Side-chain edits at the interface of a nanobody with a Hymenobacter thioredoxin domain protein

The starting design was a 126-residue nanobody directed against a thioredoxin domain-containing protein from Hymenobacter.

Target sequence: MKIIDTNDEGLRTLIHDYPRVLAKFTSSNCPICELLAPPFERFALDTTYQTTAFLRLDASENPVARKMMDTKVAPFFVSYCRGQLVECDTLRTEEEVLQMLRQLQGCTDTAAVPV

Starting design: QVQLVESGGGLVQAGGSLRLSCAASGRASSINVYGWFRQAPGKEREIVGAIRMYNGRTYYADSVRGRVTISRDYAQNTVYLQMNSLKPEDTAVYYCAADEFIYNLDGLKPEDFDYWGQGTQVTVSS

This is the structural model for those sequences.
Amino acid sequence: MKIIDTNDEGLRTLIHDYPRVLAKFTSSNCPICELLAPPFERFALDTTYQTTAFLRLDASENPVARKMMDTKVAPFFVSYCRGQLVECDTLRTEEEVLQMLRQLQGCTDTAAVPV
Amino acid sequence: QVQLVESGGGLVQAGGSLRLSCAASGRASSINVYGWFRQAPGKEREIVGAIRMYNGRTYYADSVRGRVTISRDYAQNTVYLQMNSLKPEDTAVYYCAADEFIYNLDGLKPEDFDYWGQGTQVTVSS
């Protein structure tokens, strides 16, 4: 699936449009954001994740994304299962992104959020 | 948007129990964290506790730890505050608050929450 460049308003709606969402928050002057851009695109196009939406937001332009990061820095990743926030953190390597993505695959299309 | 309605407040004797409810409507399925706050006359609004909807993790302020429990009914978009061993100093207006994006439950302040109920009065008599 093509990466969706979006903003705070789009994030709020898109997390409900797909069973699983992985969002990447970027900033200017972020070498690790650039390092992770190719693997992020590669994961988005991987048929293993074809029902997962991959989003990208510029945190400097999006106050809600900035608030979610709190004191952490870009690149900041946030996963959603059926509109519910599962986990978030600054990730620095392709393997860390893959681990968050793998954990997100435990979110089934029809499963209720755990009680 | 999200609308929150608290219920279950009232007059109770010291040592008694009350269960408050917060029913959410609108886009409530997008709420990640609910918080319970209270405000006594002449005091600032303070957190009582919070719950993260995805996994049910909770936080409780030290002033109420061991006496309150927050639980959720995810299917009904409702959260509860069970209060036991109530004291006169628990007398306050209790507010339900909600936010779509909060992740960490510690250090939460009223300004972190976008949605608020109108409050329900709890009065604990001696």

All structures and binding outcomes were computational estimates, and none was measured. Residues are numbered sequentially along each chain, without an antibody scheme.

The binder's CDR1 lay along target His16, Gln84 and Leu85, while Tyr54 of CDR2 rested on target Cys81 and Val86. In CDR3, Phe101 lay against the target's helices and Tyr103 against a strand, while Asp99 and Glu100 formed salt bridges with target Lys67 and Arg12, respectively. Each step was made from, and compared with, the best design so far, termed the reference.

Step 1. With K109G, predicted binding stayed put. Binder Lys109, in CDR3, had no stable partner on the target, consistent with a dispensable side chain, although the glycine variant could not be placed reliably. The edit was not kept.

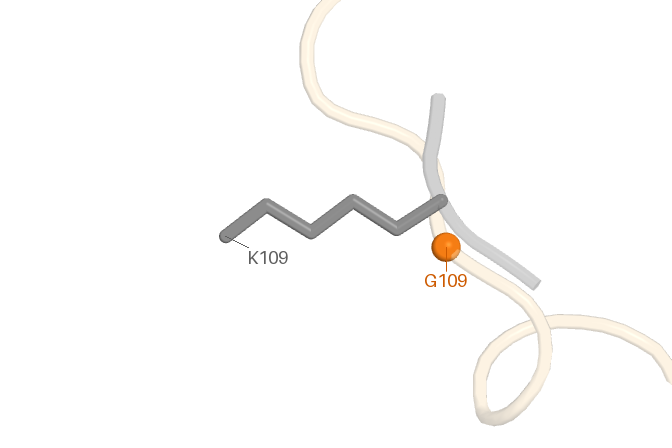
The K109G site, with no target residue near enough to draw; close-ups show old side chains in gray, new ones in orange and target residues in blue. The close-ups each come from a single predicted structure, whose polar contacts are dashed; the discussion ignores those that don't recur across predictions.

Step 2. Y54W on the binder decreased computed affinity relative to the reference and was dropped. Tyr54 had rested on target Cys81 and Val86. The larger indole may have fitted poorly there, but no dependable pose was available to show this.

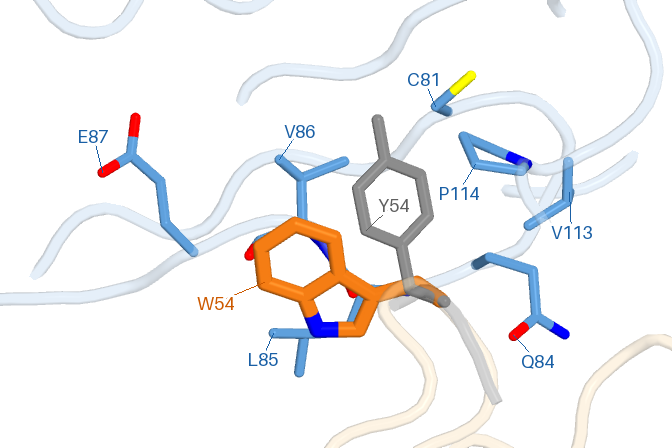
Y54W laid onto the earlier design's pose, near target Cys81, Gln84 and Val86.

Step 3. Carrying D112S, the binder was expected to attach about as firmly. Asp112 of CDR3 had made a backbone hydrogen bond to target Lys67, which serine only grazed. That bond apparently contributed little, and the reference was unchanged.

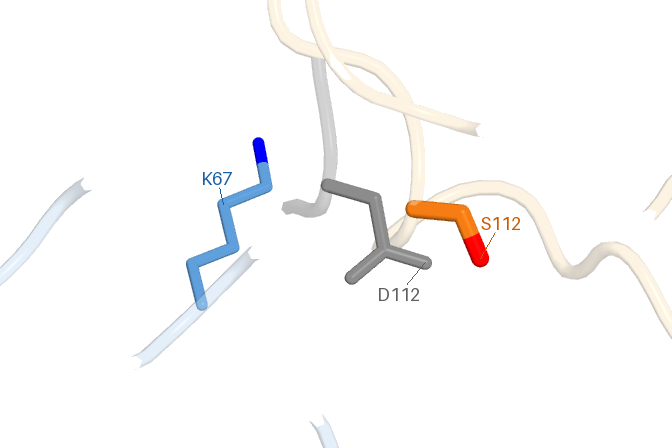
D112S beside target Lys67.

Step 4. The N32M variant was predicted to bind less strongly and was set aside. Asn32 of CDR1 had lain against target Leu85, whereas methionine left the pose uncertain. Its longer side chain may have lacked room beside the strand.

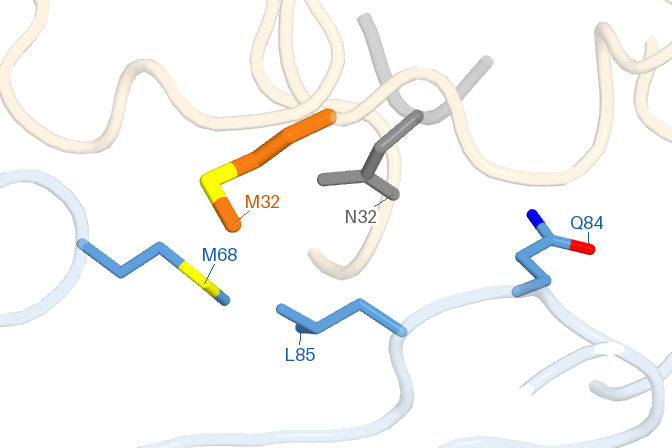
N32M with target Met68, Gln84 and Leu85.

Step 5. With N32S, predicted binding went up, and the variant became the reference. Serine preserved the contact that asparagine had made with target Leu85. Together with the methionine result, this suggested a preference for a small side chain, although the contacts alone did not explain the gain.

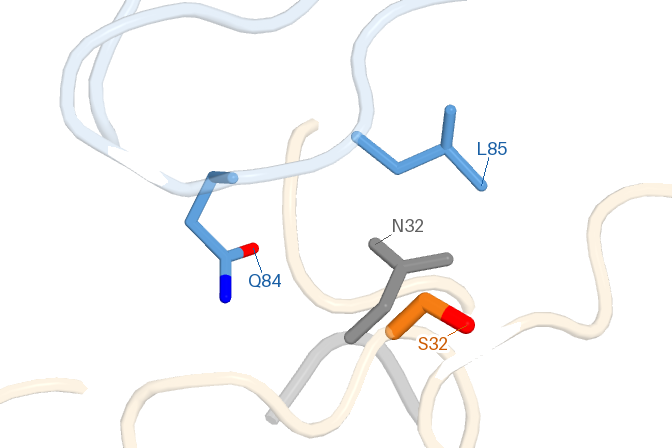
N32S with target Gln84 and Leu85.

Step 6. S29Q left modelled affinity roughly matched to the reference and was not adopted. In CDR1, serine's backbone hydrogen bond to target Gln84 gave way to glancing contacts with target Arg82, Gly83 and Gln84. Binder framework residues Arg72 and Tyr74 also left target Pro114, apparently at little net cost.

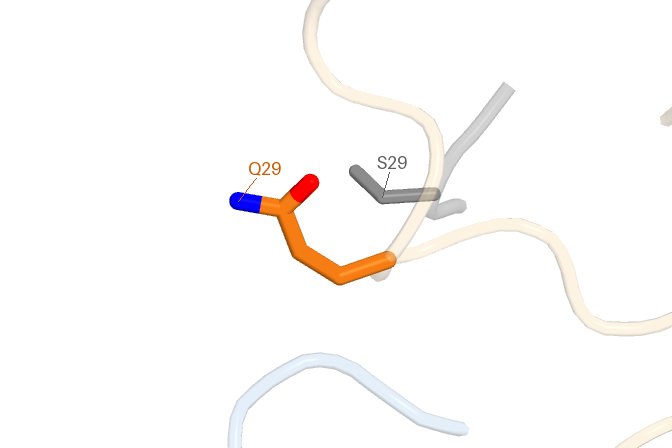
The S29Q site, with no target residue near enough to draw.

Step 7. Carrying Y54R, the binder was expected to attach far less firmly. Tyr54 had covered target Cys81, Val86 and, in this reference, Ala112, with a hydrogen bond to the alanine's backbone. The arginine variant had no reliable placement. A flexible, charged side chain presumably suited this nonpolar patch poorly, and tyrosine stayed.

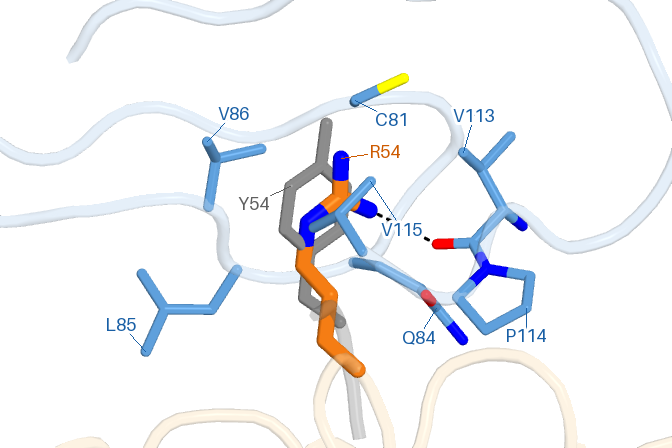
Y54R near target Cys81, Val86 and Val113.

Step 8. The Y103V variant was predicted to bind less strongly and was rejected. Binder Tyr103 had spanned target Leu85, Glu87 and Cys88. The new pose was uncertain, but short, branched valine probably could not cover the same stretch of strand.

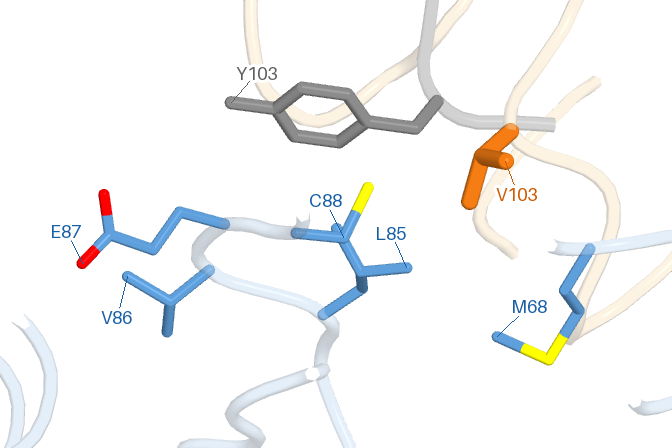
Y103V with target Leu85, Glu87 and Cys88.

Step 9. With D114E, computed binding rose, and the edit was carried forward. Asp114 of CDR3 had formed a salt bridge with target Lys67, whereas the longer glutamate only brushed target Arg12. These contacts did not account for the improvement.

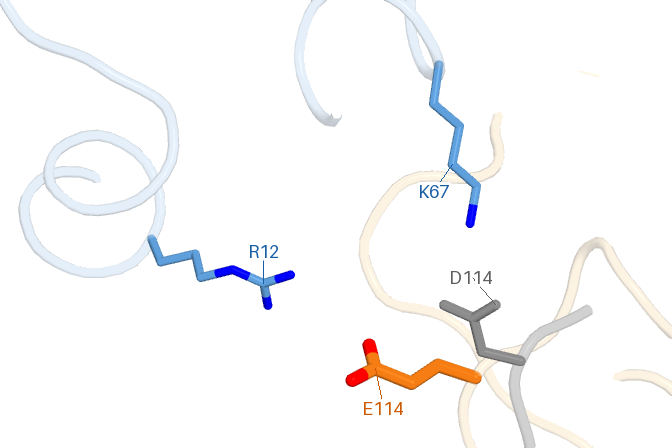
D114E with target Arg12 and Lys67.

Step 10. I31V, Y54T and D99Y together sharply decreased predicted affinity, and none was kept. Binder Ile31 had made a backbone hydrogen bond to target Gln84, Tyr54 had covered target Cys81 and Val86, and Asp99 had paired with target Lys67. The variant could not be positioned with confidence. Losing the ring or the charge were plausible causes, but this step did not separate them.

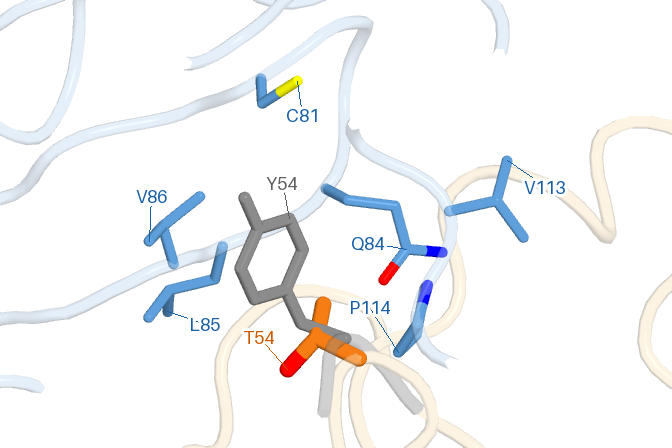
Y54T, one of the combined edits, near target Cys81 and Val86.

Step 11. Carrying E114W, the binder was expected to attach far less firmly, so glutamate remained. Binder Glu114 had made only slight contact with target Arg12, and tryptophan gave no trustworthy pose. Added bulk or lost charge may have mattered in this setting, but the contacts left the size of the loss unexplained.

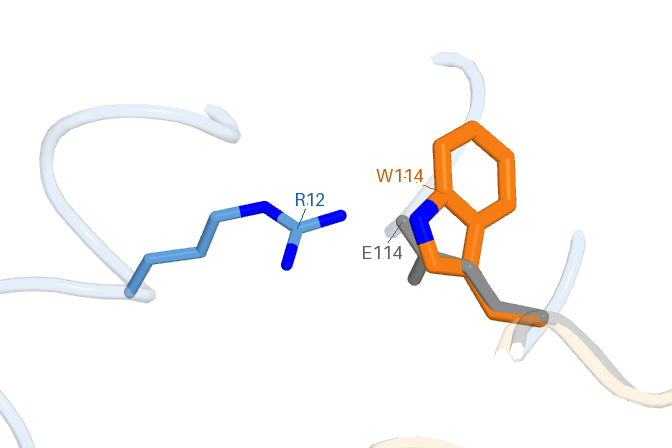
E114W laid onto the earlier design's pose, beside target Arg12.

Step 12. The S30N variant was predicted to bind less strongly and was not retained. Ser30 of CDR1 had skimmed target His16, Gly83 and Gln84, while asparagine lay against His16 and hydrogen-bonded to it. The new bond thus brought no net benefit, for reasons the contacts did not reveal.

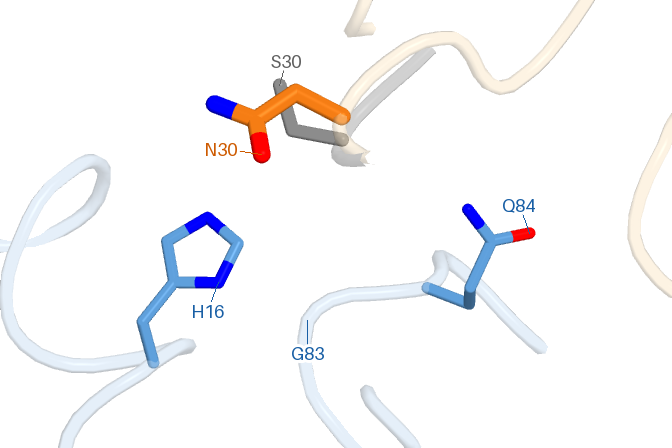
S30N with target His16, Gly83 and Gln84.

Step 13. With E100L, modelled binding went down, and the reference stood. Leucine could not replace the salt bridge from binder Glu100 to target Arg12 and scarcely reached that residue. Binder Arg27 and Ser30 gained hydrogen bonds to target His16, but Ser29 lost its bond to target Gln84, and Tyr54 exchanged target Cys81 for Gln84. Removing the carboxylate probably outweighed the gains.

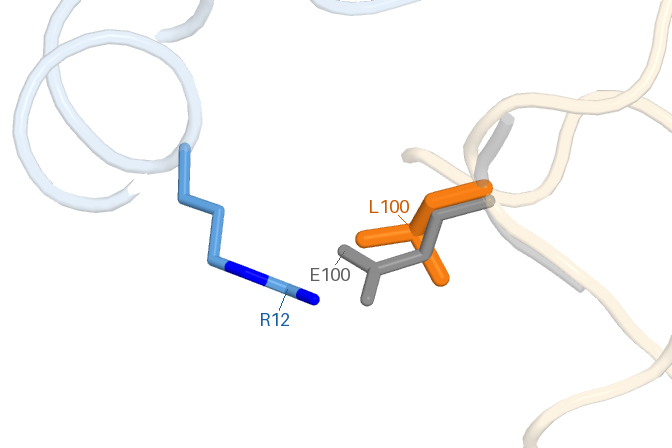
E100L beside target Arg12.

Step 14. I31V left computed affinity about level with the reference and was not adopted. Valine kept this CDR1 position's backbone hydrogen bond to target Gln84, a bond that need not depend on the side chain. The loss in step 10 therefore more likely arose from Y54T, D99Y or both.

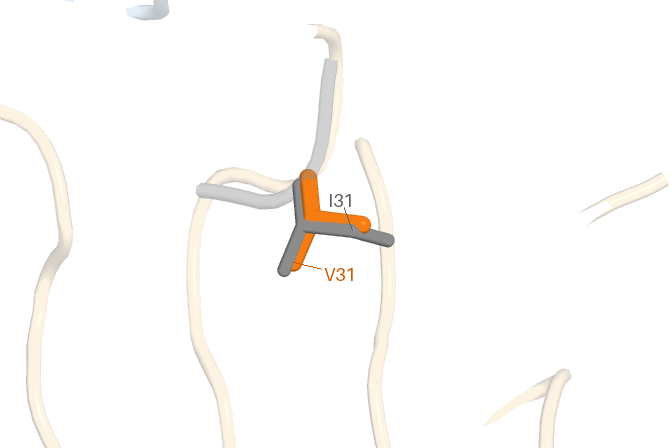
The I31V site, with no target residue near enough to draw.

Step 15. Carrying E100D, the binder was expected to attach more firmly, and it became the reference. The shorter acid gave up the salt bridge with target Arg12, instead lying against target Ile15, hydrogen-bonding to His16 and making a backbone hydrogen bond to Tyr80. Binder Ser30 gained a hydrogen bond to the target backbone at Arg82, as did Ser32 at Gly83 and Leu85. Meanwhile, binder Ser29 lost its bond to target Gln84, and Asp99 and Asp112 lost theirs to target Lys67. Removing one methylene group seemed to let CDR1 and CDR3 settle differently.

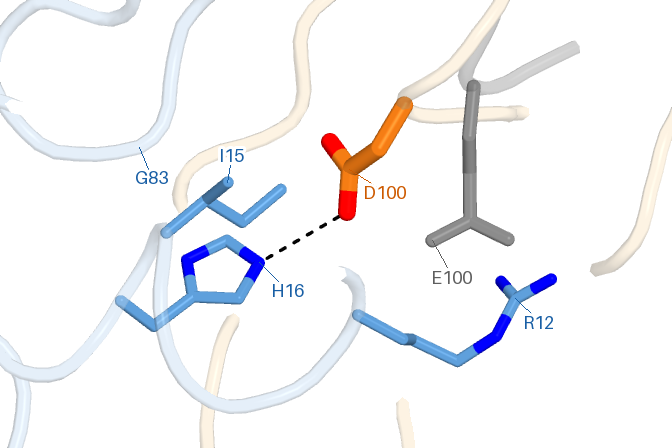
E100D with target Arg12, Ile15, His16 and Gly83.

Step 16. The variant combining S30N, Y103F and E114W was predicted to bind more strongly, and all three edits were carried forward. Binder Asn30 kept the bond to the backbone of target Arg82 and added one to His16. Phe103, lacking the hydroxyl, retained target Leu85 and Cys88 but not Glu87. Trp114 replaced a salt bridge to target Arg12 with packing, a common arrangement between indole and arginine. Binder Asp99 now paired with that arginine, and Tyr74 hydrogen-bonded to target Gln84. No single edit could be credited. Since S30N and E114W had each been unfavorable alone, their effects probably depended on E100D or on the accompanying edits.

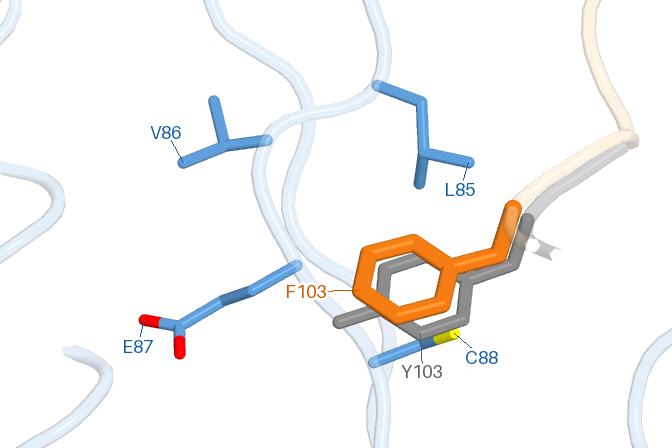
Y103F, one of the combined edits, with target Leu85, Val86, Glu87 and Cys88.

Step 17. With F101M, predicted binding fell, and phenylalanine stayed. The CDR3 ring had nestled among target Leu11, Arg12, Ile15, Val64, Met68 and Tyr80, whereas methionine missed Ile15 and Tyr80. The slimmer side chain probably filled this largely hydrophobic site less well, and a new salt bridge from binder Arg27 to target Asp17 did not compensate.

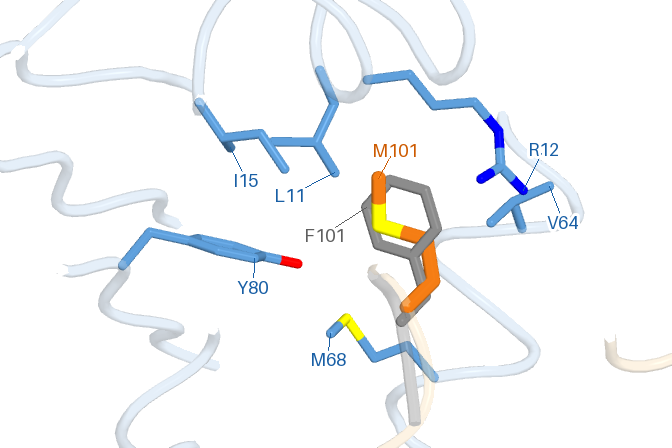
F101M among target Leu11, Arg12, Ile15, Val64, Met68 and Tyr80.

Step 18. N30Y decreased modelled affinity relative to the reference and was discarded. Asparagine's hydrogen bonds to target His16 and Arg82 were replaced by a backbone bond to Gln84. Binder Tyr54 gained contact with that glutamine, but Ser32 lost its packing there and Tyr74 its hydrogen bond. The bulky ring may have disturbed this polar network.

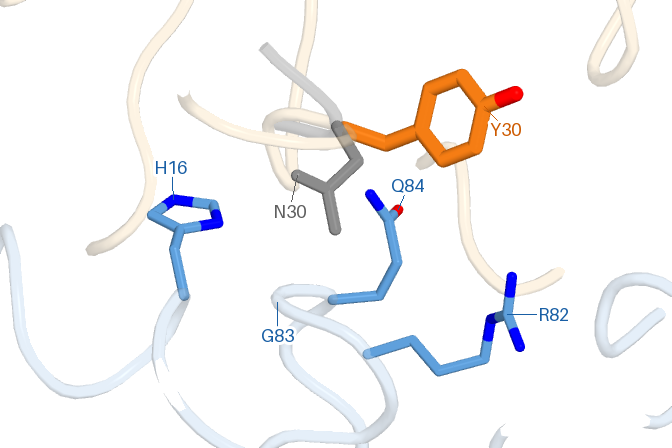
N30Y with target His16, Arg82, Gly83 and Gln84.

The best design was that of step 16, which differed from the start by S30N, N32S, E100D, Y103F and D114W. It was predicted to bind far better than the starting design, and its interface was modelled with confidence.

Final design: QVQLVESGGGLVQAGGSLRLSCAASGRASNISVYGWFRQAPGKEREIVGAIRMYNGRTYYADSVRGRVTISRDYAQNTVYLQMNSLKPEDTAVYYCAADDFIFNLDGLKPEDFWYWGQGTQVTVSS

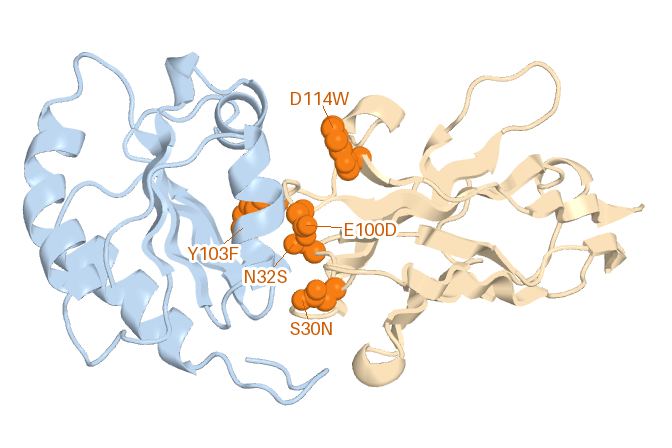
The final complex, with the target in pale blue, the binder in pale orange and the side chains that differ from the start as orange spheres.

Overall, the predictions favored aromatic binder residues on the target's nonpolar surfaces: Phe101 against the helices, Tyr54 on Cys81 and Val86, and phenylalanine or tyrosine at 103 on Leu85 and Cys88. Around these they favored compact polar residues, with Ser32 bonding to the target backbone and Asp100, joined in the final setting by Asn30, engaging target His16. Binder Asp99 and Trp114 met target Arg12, and Asp112 paired with target Lys67, although none of these was shown to help alone. The predictions disfavored replacing Tyr54, removing the rings at 101 or 103, and placing methionine at 32, tyrosine at 30 or leucine at 100. Asn30 and Trp114 were favored only together, alongside Asp100 and Phe103.